The target was the bacterial protein uS5, a component of the small ribosomal subunit. Its site combined a stretch of beta sheet with a neighbouring helix, where hydrophobic side chains lay among charged ones.

Target sequence: MMRKNFENEKSSFREELLQIKRVSKKTKGGNSISFTALMIVGDSNMGVGIGKGRALDVKSAIKKAVVIARKNIVKIELTEGTIPHEVSAKFKSVKVLLRPAPKGAGIIAGGAVRPIAEIVGIKNLSAKIIGSSNKEVCANATLMALKKLVSVDKLKGKAK

The starting design was a helical minibinder of 68 residues: SFFRAARDFLVRNVDDELQPLKDRLVQEDREGRIPVLEELIRRFRKDPERNAEYIPVAEEMIRELRSQ

Co-folded model of the target and the binder:
């Protein structure tokens, strides 16, 4: 019977709420209030996804955002608790620069970079955010940078 | 889950001047968390410019605790 294995697989997912926004819209039927939730999810295999959901209540917005984030999971190349090389990405008005950091340095990052690094499994990282502090834009720029990472083996093999 | 994600969100983002309430939110059992969340909401309402966005999260957490 494999029920014990099913429970272990389910416990490996992590979900982090990055932002809740209340949205007030004027409609023909009067004012309506909804919520948007920005979520990241991580798995035990260096995967991370981001999703944004909207609903009439906070819990439902979070649930929708989780569904979207799980569909967007991508695997990130990590080495020895940090990233294998320096990367940067720009999304809208934000540029994110990510650098490897040695053991013991921790995650030196602000904004949305820190929770993303944590959920991916990064232990040591240096990050700089240039531009706005908008969490959604920073989170997307961070994921764009992380997607550019190439394994150490590929870096060495290509020189030969 | 919703409750764990919402709790971690408040712990991460609410100002550390409220650290004793944040600590209790982590430490208390499910029913003990309702008074903590109610006090957090009272504090958030006294400084809504900083804290208004946290109120609907805390209110939904209370609803979740009471619905079980």
């Amino acid at each position: 019977m494999m029920r014990k294995n099913f429970e272990n697989e389910k416990s490996s997912f992590r979900e982090e709420l990055l932002q809740i926004k209340r949205v007030s819209k004027k409609t023909k039927g009067g004012n309506s209030i909804s919520f948007t939730a920005l979520m990241i999810v991580g798995d035990s295999n260096m995967g991370v996804g981001i999703g944004k959901g909207r609903a009439l209540d906070v819990k439902s917005a979070i649930k929708k955002a989780v569904v979207i984030a799980r569909k967007n999971i991508v695997k990130i190349e990590l080495t020895e608790g940090t990233i294998p090389h320096e990367v940067s990405a720009k999304f809208k008005s934000v540029k994110v620069l990510l650098r490897p950091a040695p053991k013991g340095a921790g995650i030196i990052a602000g904004g949305a970079v820190r929770p993303i690094a944590e959920i991916v499994g990064i232990k040591n990282l240096s990050a700089k955010i240039i531009g706005s502090s908008n969490k959604e834009v920073c989170a997307n720029a961070t994921l764009m940078a992380l997607k550019k990472l190439v394994s150490v083996d590929k870096l060495k093999g290509k020189a030969k | 889950s919703f409750f764990r994600a919402a709790r971690d969100f408040l712990v991460r983002n609410v100002d550390d001047e409220l650290q004793p309430l944040k600590d209790r939110l982590v430490q208390e059992d499910r029913e003990g968390r309702i008074p903590v969340l109610e006090e957090l909401i009272r504090r958030f309402r006294k400084d809504p410019e900083r804290n208004a966005e946290y109120i609907p999260v805390a209110e939904e957490m209370i609803r979740e605790l009471r619905s079980q």

The binder met the target mainly through helices 1 and 4. All structures and outcomes here came from computational prediction, not from laboratory measurement. Each mutant was built on the best design so far and compared with it.

The first mutant combined A5G and E60Y. Binder Ala5 had grazed target Glu15, Leu17 and Met39, while Glu60 had rested against target Val58 and Lys59, near the like-charged Asp57. The mutant was predicted to perform far worse than the start and was dropped. No reliable complex emerged. Glycine may have weakened helix 1, or tyrosine may have fitted poorly.

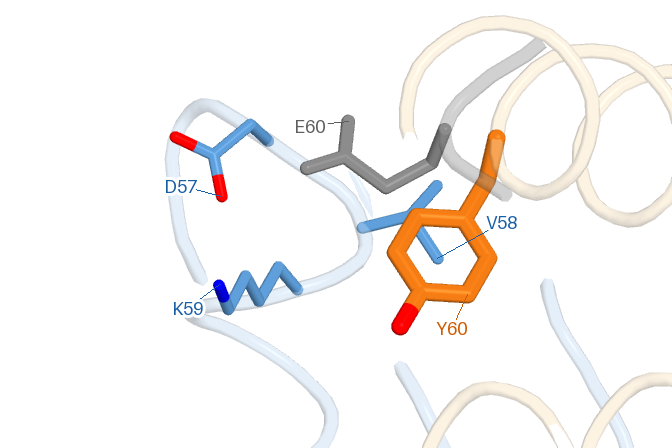
E60Y beside target Asp57, Val58 and Lys59, with the old side chain gray, the new one orange and target residues blue. Each close-up shows one of several predicted models, with close polar atoms joined by dashes; the text counts only contacts that most of the models share.

A5V enlarged the same lightly engaged alanine, and R12M replaced an arginine that had formed salt bridges with target Glu16 and Glu118. The modelled complex was more stable, and both substitutions were kept. Val5 packed against target Glu15, Leu17 and Met39, whereas Met12 found no lasting partner. Better filling of the space at position 5 probably outweighed the lost salt bridges, although neither change was tested alone.

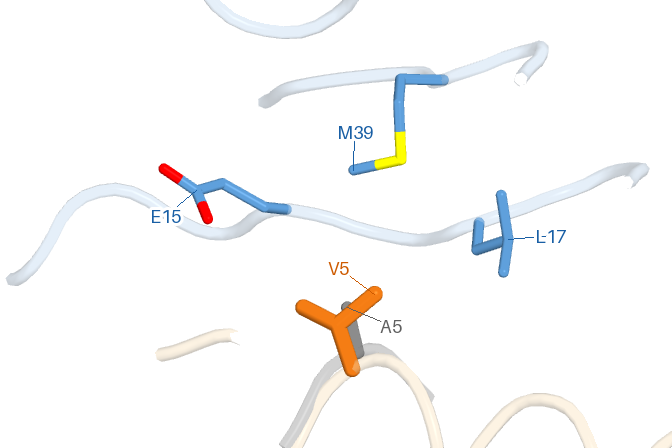
A5V beside target Glu15, Leu17 and Met39.

F2S removed a ring that had lain against target Lys59 and Ile62, and E53Q neutralised a glutamate that had brushed target Ile20. The predicted grip was far worse, and the pair was discarded. The binder shifted, with Ser2 hardly reaching Lys59 and Gln53 still only skimming Ile20. Lost hydrophobic packing at position 2 was a likely cause.

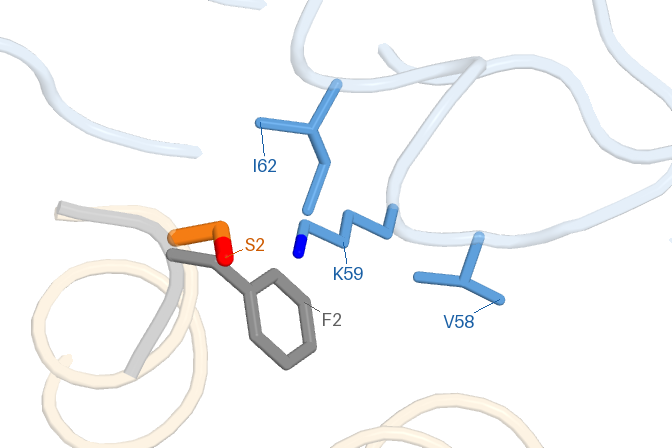
F2S beside target Val58, Lys59 and Ile62.

P56A and E60D altered helix 4, where Pro56 had leaned on target Phe35 and Glu60 on target Lys59. Together they were a large setback for predicted binding and were not kept. The binder could not be placed with confidence, though both smaller side chains may have fallen short of their partners.

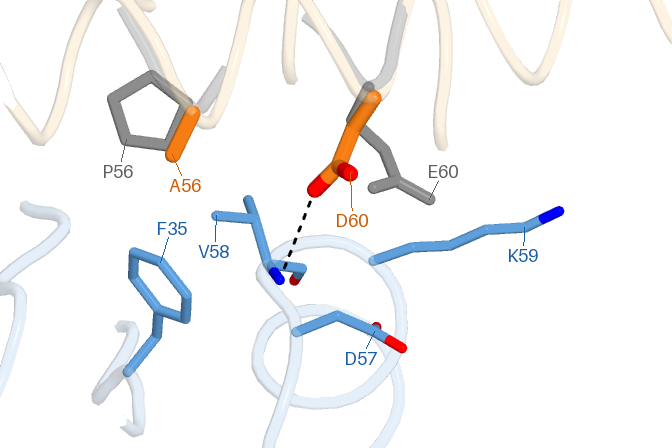
E60D and P56A beside target Phe35, Asp57, Val58 and Lys59.

F2V and F9L exchanged two rings on helix 1 for aliphatic side chains. Phe2 had contacted target Lys59 and Ile62, and Phe9 had covered target Leu17, Leu18 and Gln19. This mutant performed far worse in the prediction and was set aside. It had no dependable pose, suggesting that hydrophobicity alone could not replace the broad surface of one or both rings.

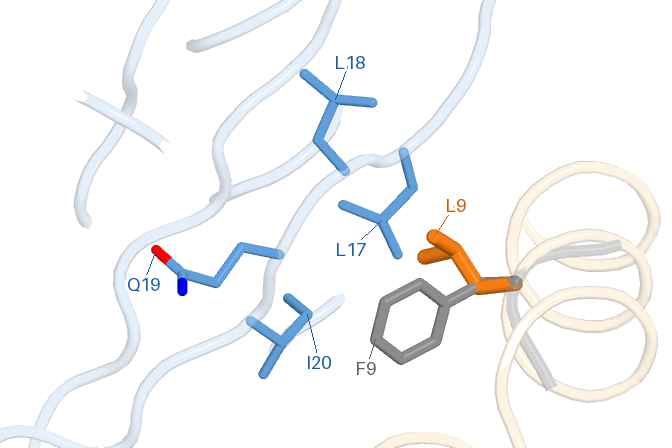
F9L overlaid on the earlier pose, beside target Leu17, Leu18, Gln19 and Ile20.

S1V changed the terminal serine, which had lightly touched target Glu15, and E60L removed the charge beside target Asp57 and Lys59. The computed complex was far less stable, so neither was retained. Its geometry was uncertain. Any relief of repulsion from Asp57 was apparently insufficient, perhaps because the glutamate also complemented Lys59.

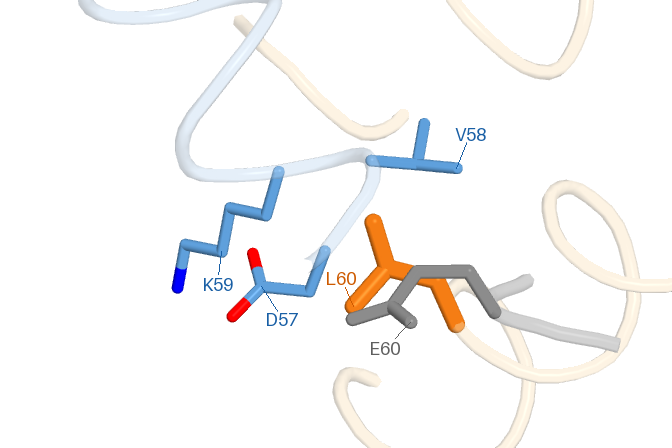
E60L beside target Asp57, Val58 and Lys59.

R4H replaced an arginine that had hydrogen bonded to the backbone of target Glu15, while E60D shortened the glutamate lying on target Lys59. The binder was expected to grip far worse, and the mutant was dropped. It adopted a different pose, in which His4 had no steady contact and Asp60 lay against target Arg22, hydrogen bonding to its backbone. One or both original residues probably helped orient the binder.

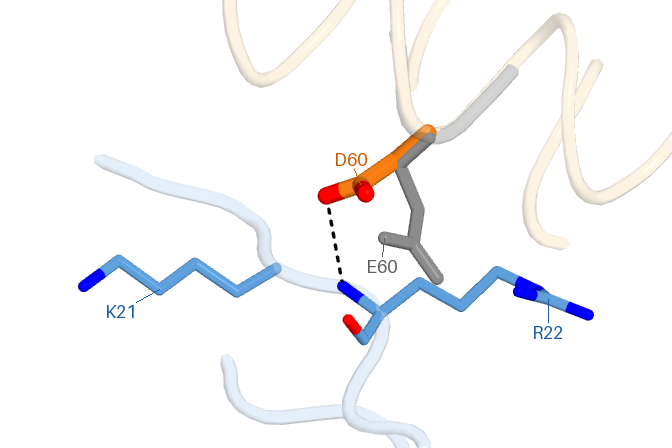
E60D beside target Lys21 and Arg22, with the earlier binder overlaid on the mutant's pose.

S1T and V5P changed the serine near target Glu15 and the valine seated against target Glu15, Leu17 and Met39. They were a major setback for modelled binding and were rejected. No trustworthy pose was found. Proline lacks a backbone amide hydrogen and may have distorted helix 1 where it met the target.

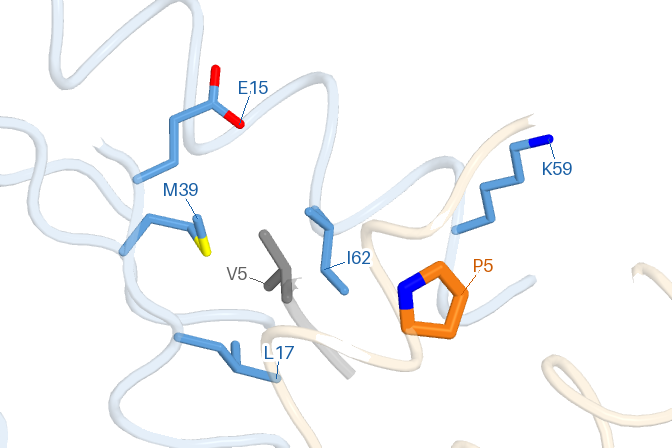
V5P overlaid on the earlier pose, beside target Glu15, Leu17, Met39, Lys59 and Ile62.

E53L and E60I made helix 4 more hydrophobic, replacing glutamates that had grazed target Ile20 and pressed on target Lys59, respectively. Predicted performance fell far below the best design so far, which stayed in place. Without a reliable pose, contacts could not explain the result, but losing negative charge near a lysine-bearing surface may have contributed.

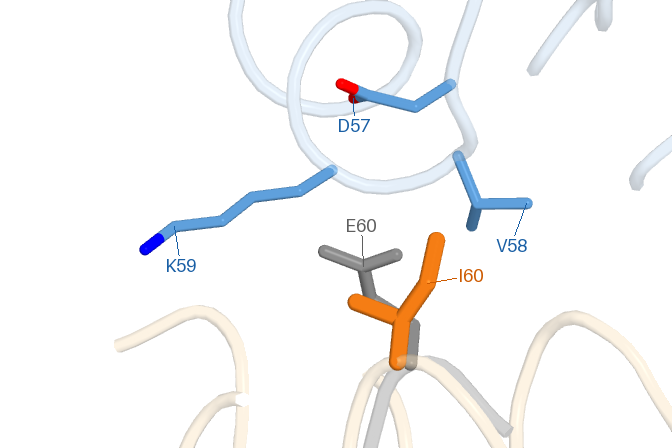
E60I beside target Asp57, Val58 and Lys59.

F3W enlarged a residue with no lasting target contact, and V5A trimmed the valine packed on target Glu15, Leu17 and Met39. The predicted complex was less stable, and the pair was not kept. Trp3 stayed unengaged and Ala5 only brushed Leu17 and Met39, although binder Ser1 regained a backbone hydrogen bond to Glu15. This supported the idea that position 5 needed bulk.

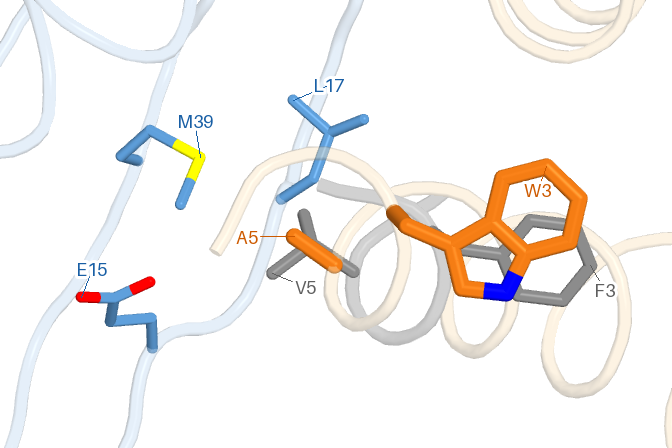
V5A and F3W with target Glu15, Leu17 and Met39.

L18V in a binder loop and L40Y in helix 3 replaced leucines that had made no steady contact with the target. The modelled grip was worse, so both leucines stayed. Neither new residue engaged the target, yet binder Val5 lost its packing on target Glu15 and Leu17. A change within the binder's fold may have spread to the interface.

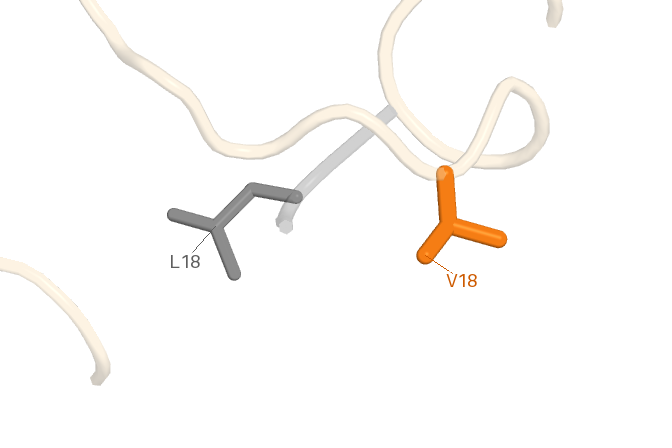
Binder substitution L18V, with the earlier binder overlaid on the mutant's pose and no target residue close enough to draw.

F2K and F9L replaced the ring lying on target Lys59 and Ile62 and the one covering target Leu17, Leu18 and Gln19. They set predicted binding back greatly and were discarded. The binder's placement was uncertain. Lost aromatic surface was again a plausible cause, perhaps compounded by repulsion between binder Lys2 and target Lys59.

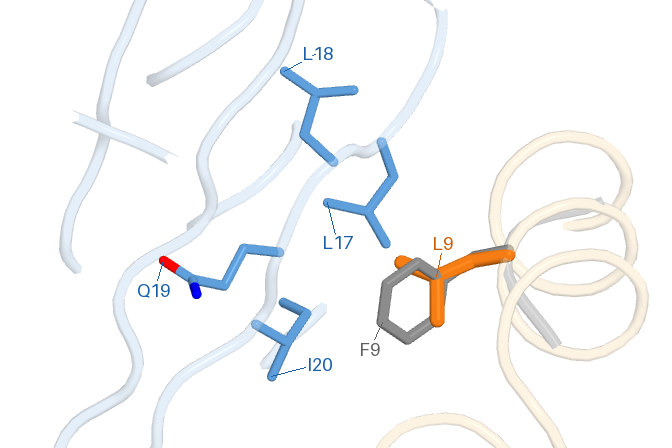
F9L overlaid on the earlier pose, beside target Leu17, Leu18, Gln19 and Ile20.

V5I extended the valine facing target Glu15, Leu17 and Met39, and E64H replaced a glutamate that had formed a salt bridge with target Lys59. The mutant was predicted to outperform the best design so far and took its place. Ile5 packed on target Glu15, Met39 and now Ile62, while His64 hydrogen bonded to Lys59. Isoleucine plausibly helped by spanning the target's sheet and helix, but its share was not isolated.

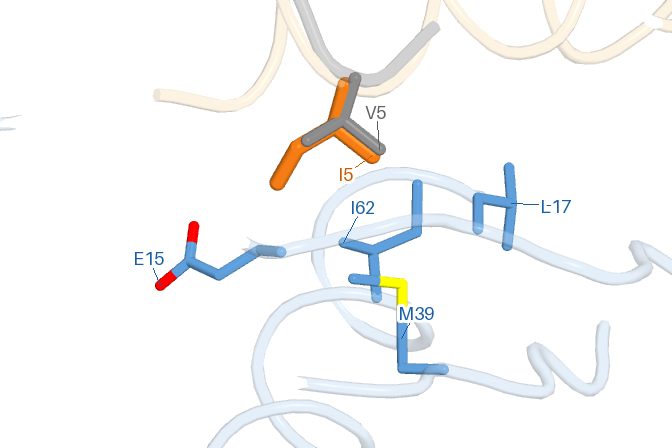
V5I beside target Glu15, Leu17, Met39 and Ile62.

I5A and H64E restored two starting residues, replacing the isoleucine set against target Glu15, Met39 and Ile62 and the histidine hydrogen bonded to target Lys59. The computed complex was far less stable, and neither reversal was kept. Ala5 only skimmed target Glu15 and Leu17, while Glu64 lay against Lys59 and recovered its salt bridge. That bridge apparently could not make up for the lost packing.

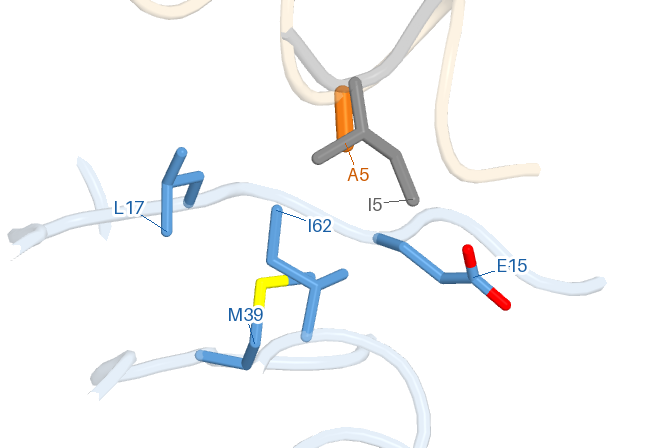
I5A beside target Glu15, Leu17, Met39 and Ile62.

V36T changed a helix 3 valine with no lasting target partner, and P56Y replaced the proline leaning on target Phe35. The predicted grip was better, and both substitutions were carried forward. Thr36 remained unengaged, but Tyr56 lay across target Ile20, Arg22 and Phe35. Binder Glu53 also settled against Ile20 and hydrogen bonded to its backbone. The broad tyrosine ring was the likelier source of the gain, although it was not tested alone.

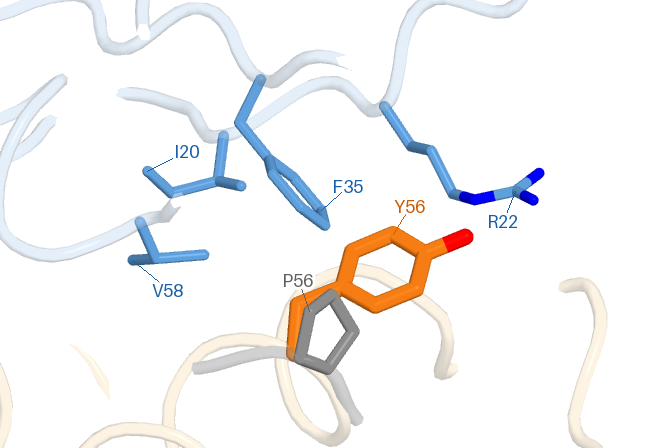
P56Y beside target Ile20, Arg22, Phe35 and Val58.

F2L and E53Y replaced the ring on target Lys59 and Ile62 and the glutamate now engaging target Ile20. They were a large setback for modelled binding and were dropped. No reliable complex emerged. Leucine may have covered too little of the target's helix, or tyrosine may have disrupted the hydrogen bond to the Ile20 backbone.

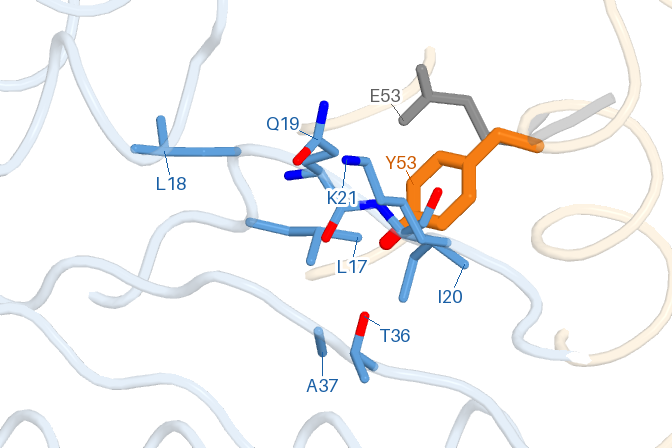
E53Y overlaid on the earlier pose, beside target Leu17, Leu18, Gln19, Ile20 and Lys21.

The best design overall carried A5I, R12M, V36T, P56Y and E64H. It was predicted to bind far better than the start, with a confidently modelled interface.

Final sequence: SFFRIARDFLVMNVDDELQPLKDRLVQEDREGRIPTLEELIRRFRKDPERNAEYIYVAEEMIRHLRSQ

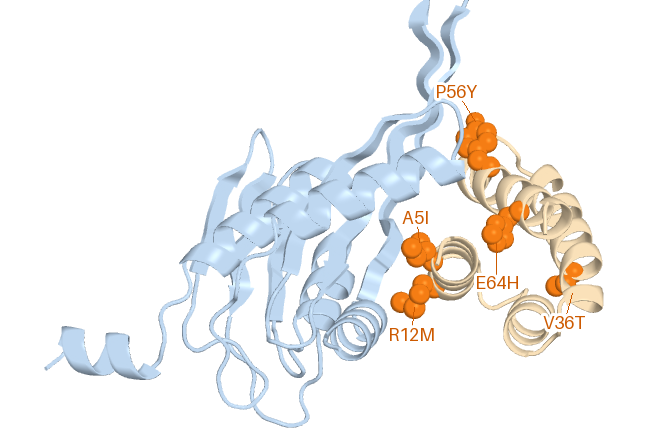
The final complex, with the target pale blue, the binder pale orange and side chains that differ from the start as orange spheres.

The predictions favoured a binder that filled the target's hydrophobic patches while keeping polar partners nearby, though substitutions always came in pairs and individual roles remained inferences. On helix 1, they favoured Phe2 against target Lys59 and Ile62, Phe9 against target Leu17, and a branched hydrophobic residue at position 5, with isoleucine reaching target Met39 and Ile62. Binder Arg4 added a salt bridge to target Glu15. On helix 4, they favoured tyrosine at position 56 over target Ile20, Arg22 and Phe35, with binder Glu53 and Val57 on target Ile20, and binder Glu60 and His64 at target Lys59. They argued against removing the ring at position 2 or 9, placing glycine, alanine or proline at position 5, or assuming that positions outside the interface were free to change. They also argued against replacing Glu60: despite its closeness to target Asp57, every mutant that altered it was predicted to fare far worse.